# Nanobody mutations at the surface of a DUF306 protein

The target is a DUF306 domain-containing protein from Bacteroidota, possibly a single domain of it: MINRFLLIFALVTFFCCQKEDFQNNLAETILGNWNIEEGGNFFFEKDSFSASLGCNTFFGEIKITDETINFYLIASTKIGCNDQLRQLEEQFVLLLENSTLIFNIDENLAKLYNSERELIFTLYRK

The starting binder is a 124-residue nanobody (VHH): QVQLVESGGGLVQAGGSLTLSCVASGRTSSIDIMGWFRQAPGKEREFVAAIAVIDGSTNYADSVKGRFTISRDDAKNTVYLQMNSLKPEETAVYYCAAVTREYYDYGYDVQRYWGQGTQVTVSS

Computed backbone of the complex, before any changes:
């Protein structure tokens, strides 16, 4: 009886320690390829990102700190797009120039929020 | 996949010039953007210059604008960085980068590829 209770307690403390270590590595969980729910994708690296919404390709720097991403758009292709994609890309550029986003990741699902806790992106790991 | 090989790094005196080259091989038709980053000792890697392949548009970091020129030879899948009026603080490892758009299981995605880097040392 007592030994089984101690085993359960030890397992709980082990999960607590693993959770703390996992939180210290949260910035690594956003890295890689992600599909954007409404279309397009992000590719995140430690210090840079690439993205497309279906027309132009975007490229920039990022700074990832714990649960936040700061975006710094650098370059894009400048090909013509239909009006809907053009408007979407314009909104995307404005968002990335003016935003620090907070991410919440559950394995293959990431949600990115602005500082007012509005959902900006829903991402699915590729 | 895309492979990037830099060359042209070396030692140069302050005020001097140097040309870096980056040759792309592999699935080069998928490359949308090529560019240069650099990492100085004890600093984070920073953007230097980029060129969009299809339209030729360029972007430069403010610190190098007017002194550095990025260009591309489409026939050789090569991008060049002409660096003029070099300063000692521009001592760094210079990395070539490519952004690709690749088809993947009835979709596409963007990817990033990096070269191994080439050392540039600017002496006082």
């Amino acid at each position: 009886m007592i030994n089984r209770f101690l085993l359960i307690f030890a397992l709980v403390t082990f999960f607590c320690c693993q959770k703390e270590d996992f939180q210290n590595n949260l910035a690594e969980t956003i890295l890689g390829n992600w599909n954007i729910e409404e279309g397009g994708n992000f590719f995140f690296e430690k210090d840079s990102f690439s993205a497309s919404l279906g027309c132009n390709t975007f490229f920039g720097e990022i700074k990832i700190t714990d649960e936040t991403i700061n975006f710094y758009l650098i370059a894009s292709t400048k090909i013509g797009c239909n009006d809907q994609l053009r408007q979407l890309e314009e909104q995307f550029v404005l968002l990335l120039e003016n935003s620090t986003l907070i991410f919440n990741i559950d394995e293959n699902l990431a949600k990115l929020y602005n500082s007012e806790r509005e959902l900006i992106f829903t991402l699915y790991r590729k | 996949q895309v492979q990037l090989v830099e060359s042209g790094g070396g030692l140069v005196q302050a005020g001097g010039s140097l040309t870096l080259s980056c040759v792309a091989s592999g699935r080069t038709s998928s490359i949308d953007i090529m560019g240069w980053f650099r990492q100085a000792p004890g600093k984070e890697r920073e953007f230097v210059a980029a060129i969009a392949v299809i339209d030729g548009s360029t972007n430069y970091a403010d610190s190098v604008k007017g002194r550095f020129t990025i260009s591309r030879d489409d026939a050789k899948n090569t991008v060049y960085l002409q660096m003029n009026s070099l300063k000692p603080e521009e001592t760094a490892v210079y990395y070539c980068a490519a952004v690709t758009r690749e088809y993947y299981d009835y979709g596409y995605d963007v990817q990033r590829y990096w070269g191994q880097g080439t050392q540039v040392t600017v002496s006082s």

The site spans target strands carrying N41, F43, E45, S48 to S52, F59, E61 and I74 to S76, and loops carrying G54 to T57, T77 and K126. The binder meets it with all three CDR loops and part of its framework. Numbering is sequential along each chain, with no antibody scheme applied.

All structures and binding effects here are model predictions, not experimental measurements. Each mutant is built on and compared with the reference, the best design up to that point.

## CDR3 and CDR1 around target S52 to T57

Y108->S in CDR3 leaves predicted affinity about the same. The tyrosine lies against target S52 and G54 and hydrogen-bonds to the G54 backbone, whereas serine bonds to S52. A small polar group apparently serves as well as the ring here. The starting design remains the reference.

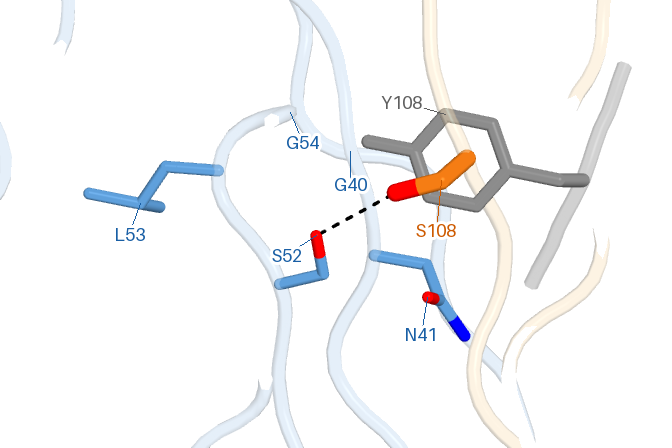
Y108->S near target N41, S52 and G54, with the old side chain in gray, the new one in orange and target residues in blue. Each close-up shows one of several predicted models, with close polar atoms joined by dashes; the text follows the consensus of the predictions, so the two can differ.

With D32->K in CDR1, predicted affinity falls sharply, and the model no longer places the binder reliably. The aspartate hydrogen-bonds to target T57 and fits against T57 and T77. Lysine is longer, oppositely charged and unable to accept a hydrogen bond, any of which could unsettle this threonine pair.

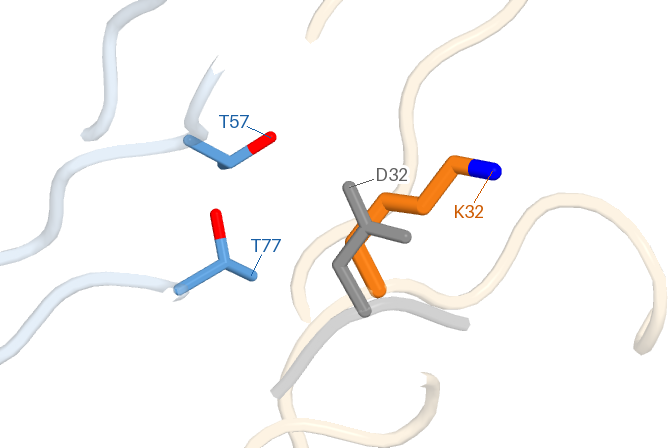
D32->K beside target T57 and T77.

Combining Y103->D with Y108->S, both in CDR3, raises predicted affinity. Binder S108 now bonds through the backbone to target K126, and binder R101 gains contact with target S52. Y108->S alone is neutral, which points to Y103->D or to the combination. Yet neither residue at 103 touches the target consistently, so the contacts do not explain its role. Both mutations enter the reference.

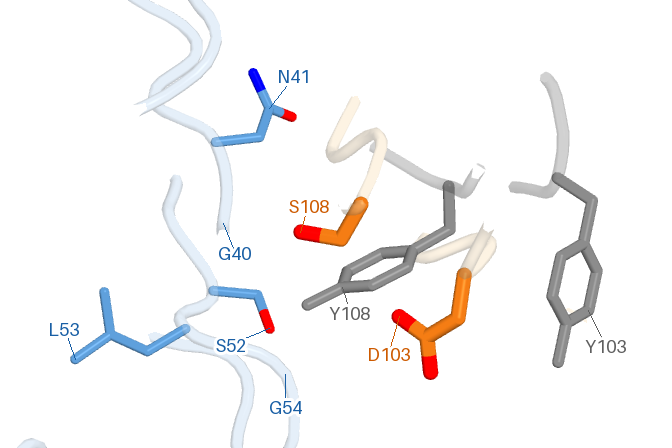
Y108->S and Y103->D, with target N41, S52 and G54.

Predicted affinity is lower for A52->V in CDR2 together with V110->Y in CDR3. Binder V52 adds target S76 to the alanine's contact with T77. Binder Y110 forms hydrogen bonds to target S52 and T57 but gives up the valine's backbone bond to N41 and its contacts with F43 and S50. The large ring may pull CDR3 out of position, although the pairing leaves the cause open.

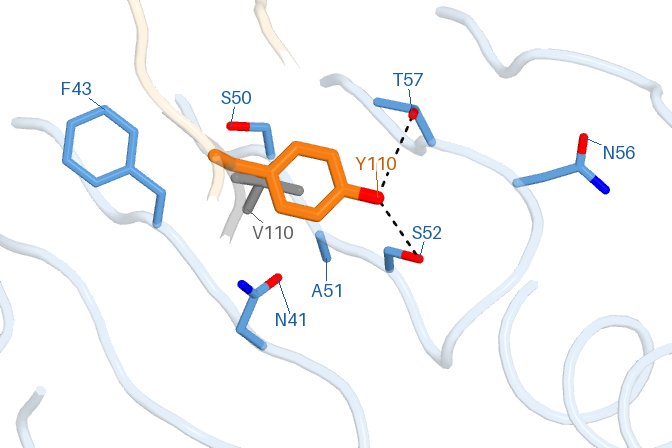
V110->Y among target N41, F43, S50 to S52 and T57.

Y106->S in CDR3 has no appreciable effect on predicted affinity. Neither side chain makes lasting contact with the target, and the backbone bond between binder S108 and target K126 disappears without evident cost. The reference keeps Y106.

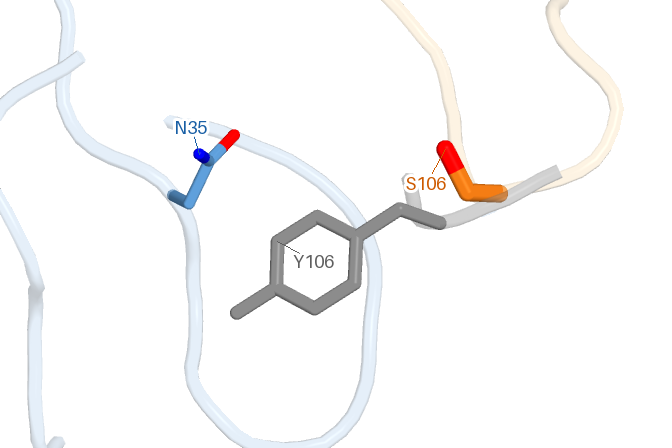
Y106->S, shown with target N35.

## The CDR3 arginines and the target's strands

Predicted affinity falls when R101->S and R112->K are made together. Binder R101 hydrogen-bonds to target T57 and the C55 backbone, while the short serine only grazes T57. Binder K112 preserves the salt bridge to target E45 and the bond to S48, but loses those to S50 and the F49 backbone. Lysine thus keeps arginine's charge without its spread of hydrogen-bond donors, and either mutation could account for the drop.

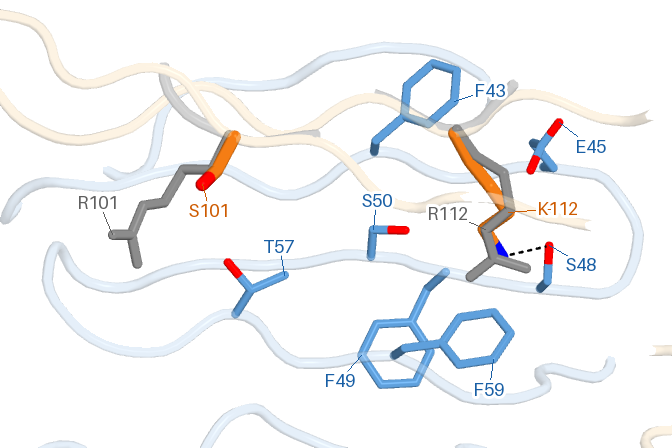
R112->K and R101->S, with target F43, E45, S48 to S50, T57 and F59.

## CDR1 and CDR2 around target T77

D55->E in CDR2, paired with Y106->E in CDR3, leaves predicted affinity essentially unchanged. Binder E55 reproduces the aspartate's contacts with target T77 and K78, including the bond to the K78 backbone, and E106 has no stable partner. The extra length at 55 and the charge at 106 seem tolerated, but neither is retained.

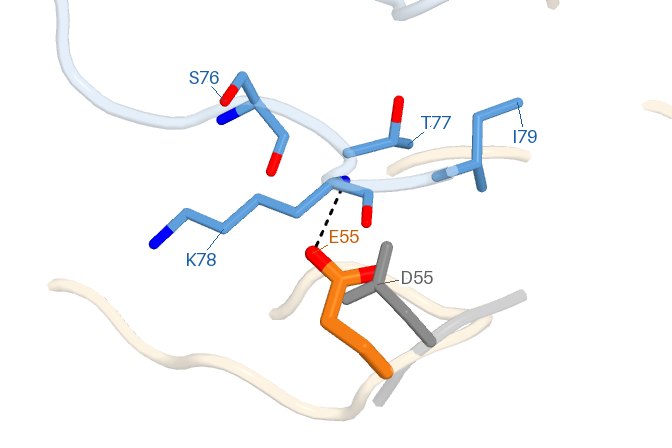
D55->E alongside target S76, T77, K78 and I79.

D32->L lowers predicted affinity. Leucine still touches target T57 but loses the hydrogen bond to it and the contact with T77, while binder F47 and A50 come away from target F59. Because leucine is roughly aspartate's shape, the result suggests that this position needs the polar carboxylate.

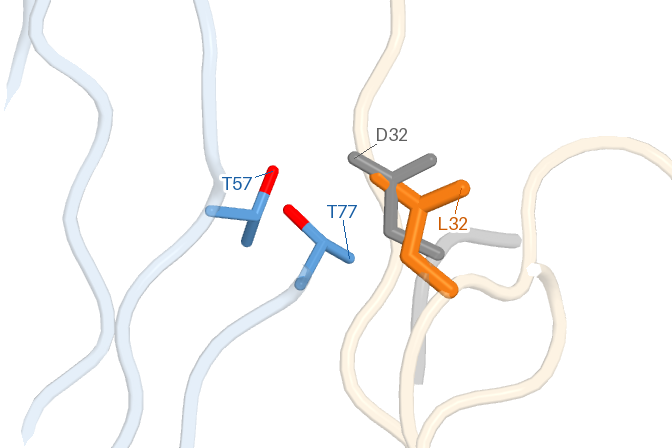
D32->L next to target T57 and T77.

Predicted affinity is higher with A52->I and S108->T together. Binder I52 reaches target S76 as well as T77, and T108 trades the backbone bond to K126 for contact with target S52 and G54. Nearby, binder D109 gains hydrogen bonds to target N33 and N41. The branched side chains may fill their spaces better, though their contributions cannot be separated. This mutant becomes the reference.

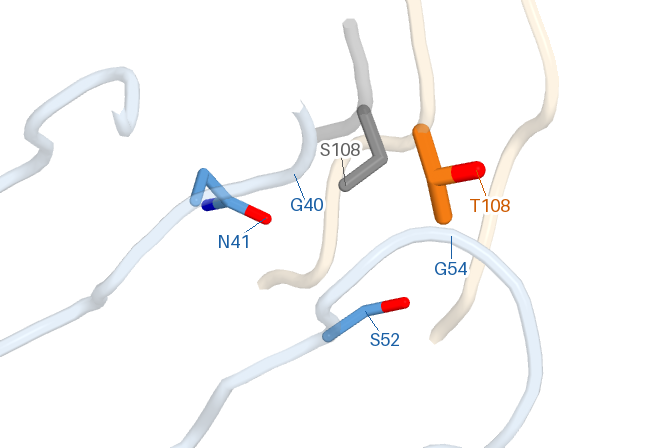
S108->T near target G40, N41, S52 and G54.

The CDR2 pair A50->E and I54->T brings a steep fall in predicted affinity, with no dependable model of the complex. In the reference, binder A50 and I54 only brush target I74 and I79, respectively. Glutamate may force a charge into the nonpolar patch around target F59 and I74, but a cost from the smaller, more polar threonine cannot be excluded.

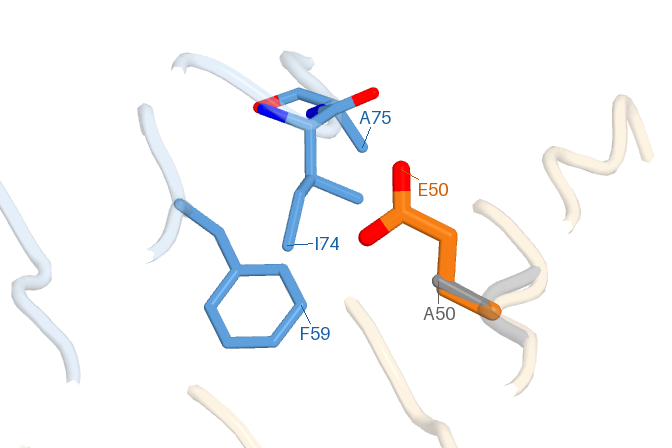
A50->E, overlaid on the earlier design's pose, with target F59, I74 and A75.

## The surface around target T57 and F59

Predicted affinity holds roughly steady with V99->N and T108->V in CDR3. Binder N99 exchanges the valine's contacts with target T57 and F59 for a hydrogen bond to S50, and V108 keeps contact with target S52 but not G54. Binder R101 gains bonds to target S52 and T57, so new polar interactions may offset the lost packing. The reference is unchanged.

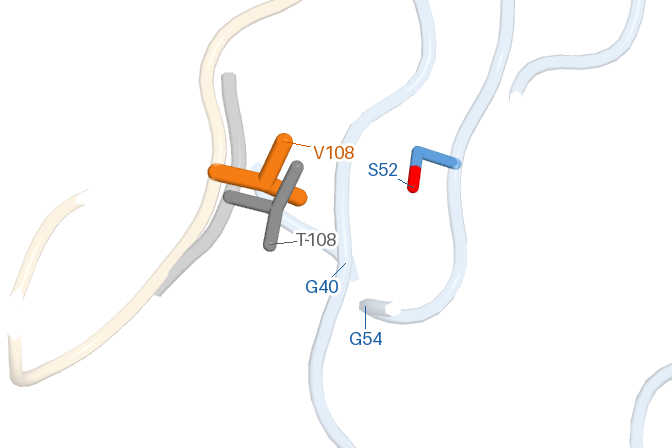
T108->V near target G40, S52 and G54.

I33->Y in CDR1 with I52->V in CDR2 gives much lower predicted affinity. Binder I33 rests against target F59 and A75. The tyrosine keeps both contacts and adds hydrogen bonds to the backbone of target T57 and A75 to T77. Meanwhile, binder V52 loses target S76, binder V99 loses T57, and binder D109 loses its bond to N41. These changes do not readily explain so large a fall. Crowding by the ring is possible, and a longer contact list evidently need not mean a better design.

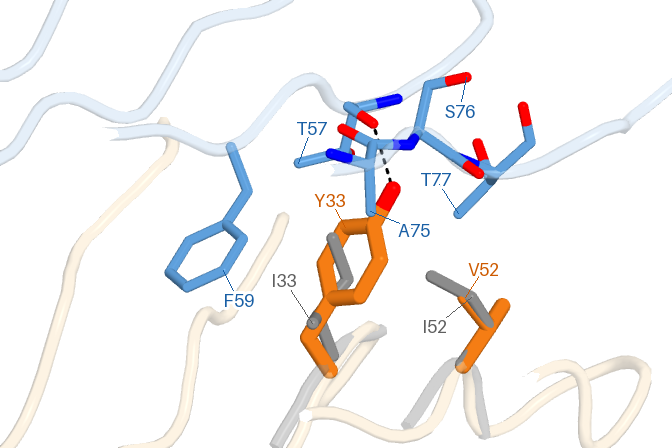
I33->Y and I52->V, with target T57, F59 and A75 to T77.

## CDR3 between target E45 and F59

Predicted affinity drops steeply for R101->I with R112->G, and the binder's placement becomes uncertain. In the reference, binder R101 bonds to the backbone of target G54 and C55, while R112 lies against F43 and F59 and bonds to E45 and S48 to S50. Isoleucine has no side-chain donor and glycine has no side chain, so the mutant probably loses both attachments.

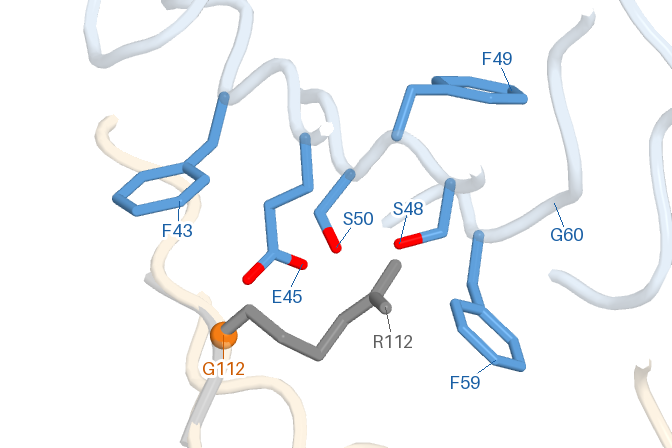
R112->G, overlaid on the earlier design's pose, with target F43, E45, S48 to S50 and F59.

With R112->H alone, predicted affinity rises substantially. Histidine gives up the salt bridge to target E45 and the bond to the F49 backbone, but hydrogen-bonds to E45, S48 and S50. It keeps contact with F43 and F59 and also fits closely against S48, F49 and S50. A compact, rigid ring with polar nitrogens appears to suit this mixed aromatic and polar pocket better than a long, flexible cation. H112 joins the reference.

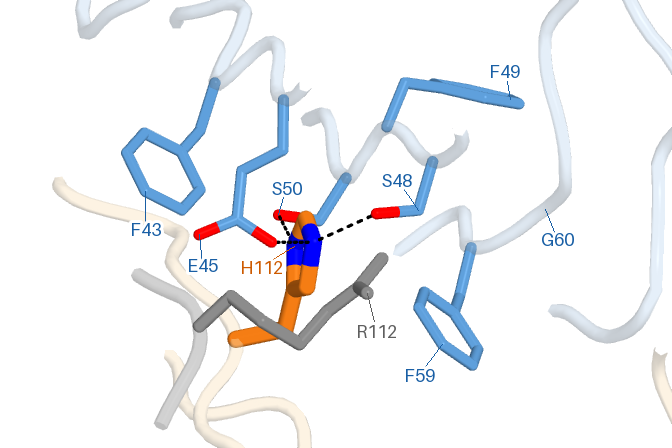
R112->H among target F43, E45, S48 to S50 and F59.

## Positions 108, 32, 99 and 112 across the interface

T108->D makes little difference to predicted affinity. In this reference the threonine only skims target G40, N41, S52 and K126, and aspartate likewise skims N41 and S52. The position appears peripheral enough to accept a charge, and T108 stays.

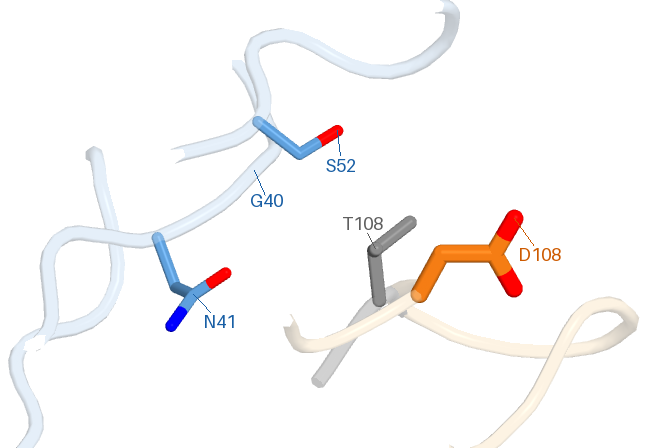
T108->D near target G40, N41 and S52.

Predicted affinity is lower when D32->L accompanies V99->I. Binder L32 touches target T57 and T77 but again lacks the hydrogen bond, and I99 keeps F59 while losing T57. The salt bridge from binder D109 to target K126 also disappears. The drop agrees with that for D32->L alone, so it says little about isoleucine at 99.

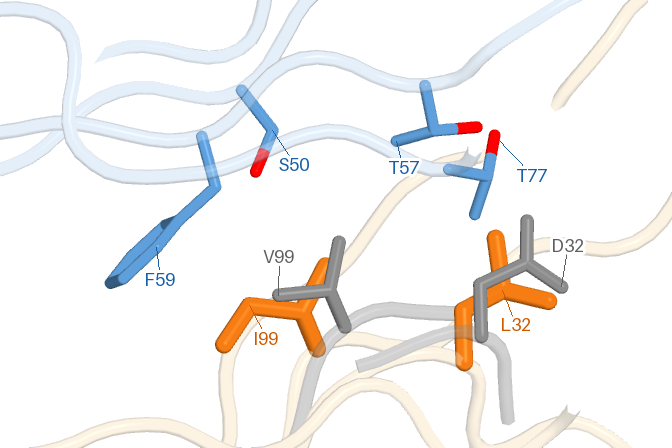
D32->L and V99->I, with target S50, T57, F59 and T77.

T108->S combined with H112->Q also lowers predicted affinity. Binder S108 gains a hydrogen bond to target S52. Binder Q112 bonds to target S48, S50 and the F49 backbone but loses E45 and F59, and binder W114 loses its own bond to E45. Since position 108 tolerates varied residues, glutamine is the likelier cause, though it is not tested alone.

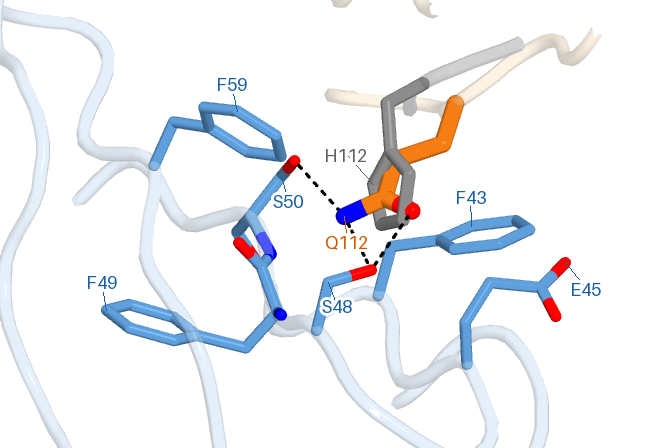
H112->Q among target F43, E45, S48 to S50 and F59.

## The resulting design and the target's preferences

The best design carries A52->I, Y103->D, Y108->T and R112->H. Its interface is confidently modelled, and its predicted affinity is far higher than that of the start.

Its sequence is: QVQLVESGGGLVQAGGSLTLSCVASGRTSSIDIMGWFRQAPGKEREFVAAIIVIDGSTNYADSVKGRFTISRDDAKNTVYLQMNSLKPEETAVYYCAAVTREDYDYGTDVQHYWGQGTQVTVSS

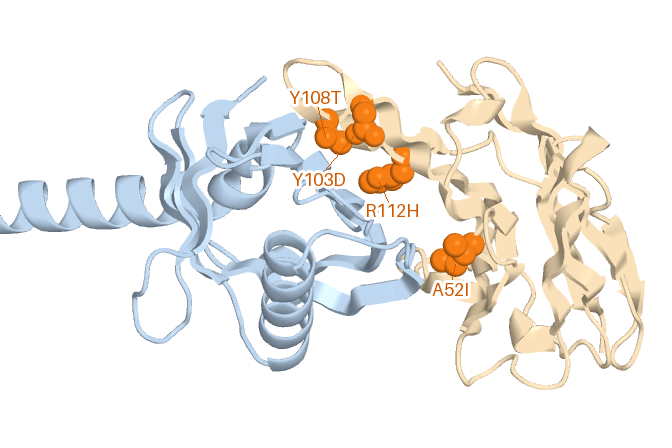
The whole final complex, with the target in pale blue, the binder in pale orange and side chains that differ from the start as orange spheres.

The predictions favor histidine at binder position 112, where it can meet target F43 and F59 while bonding to E45, S48 and S50. They also favor aspartate at binder 32 for the hydrogen bond to target T57. Single mutations support both preferences.

Paired mutations give less certain support for isoleucine at binder 33 against target F59 and A75, isoleucine at 52 against S76 and T77, valine at 110 along the S50 to S52 strand, and arginine at 101 for the G54 and C55 backbone. Binder D103 accompanies a predicted gain without a steady contact, while positions 55, 106 and 108 appear permissive.

Other contacts come from residues that are never mutated. Binder F37 and F47 cover the patch around target F59 and I74, binder R45 and D109 form salt bridges with target D47 and K126, and binder W114 bonds to target E45.

The predictions argue against lysine or leucine at binder 32. With the caveat that these changes come in pairs, they also disfavor tyrosine at 33 or 110, glutamate at 50 with threonine at 54, and replacements at 101 and 112 that shorten or remove their hydrogen-bond networks. Overall, they favor side chains that fit the available space and preserve the polar contacts around target E45 and T57.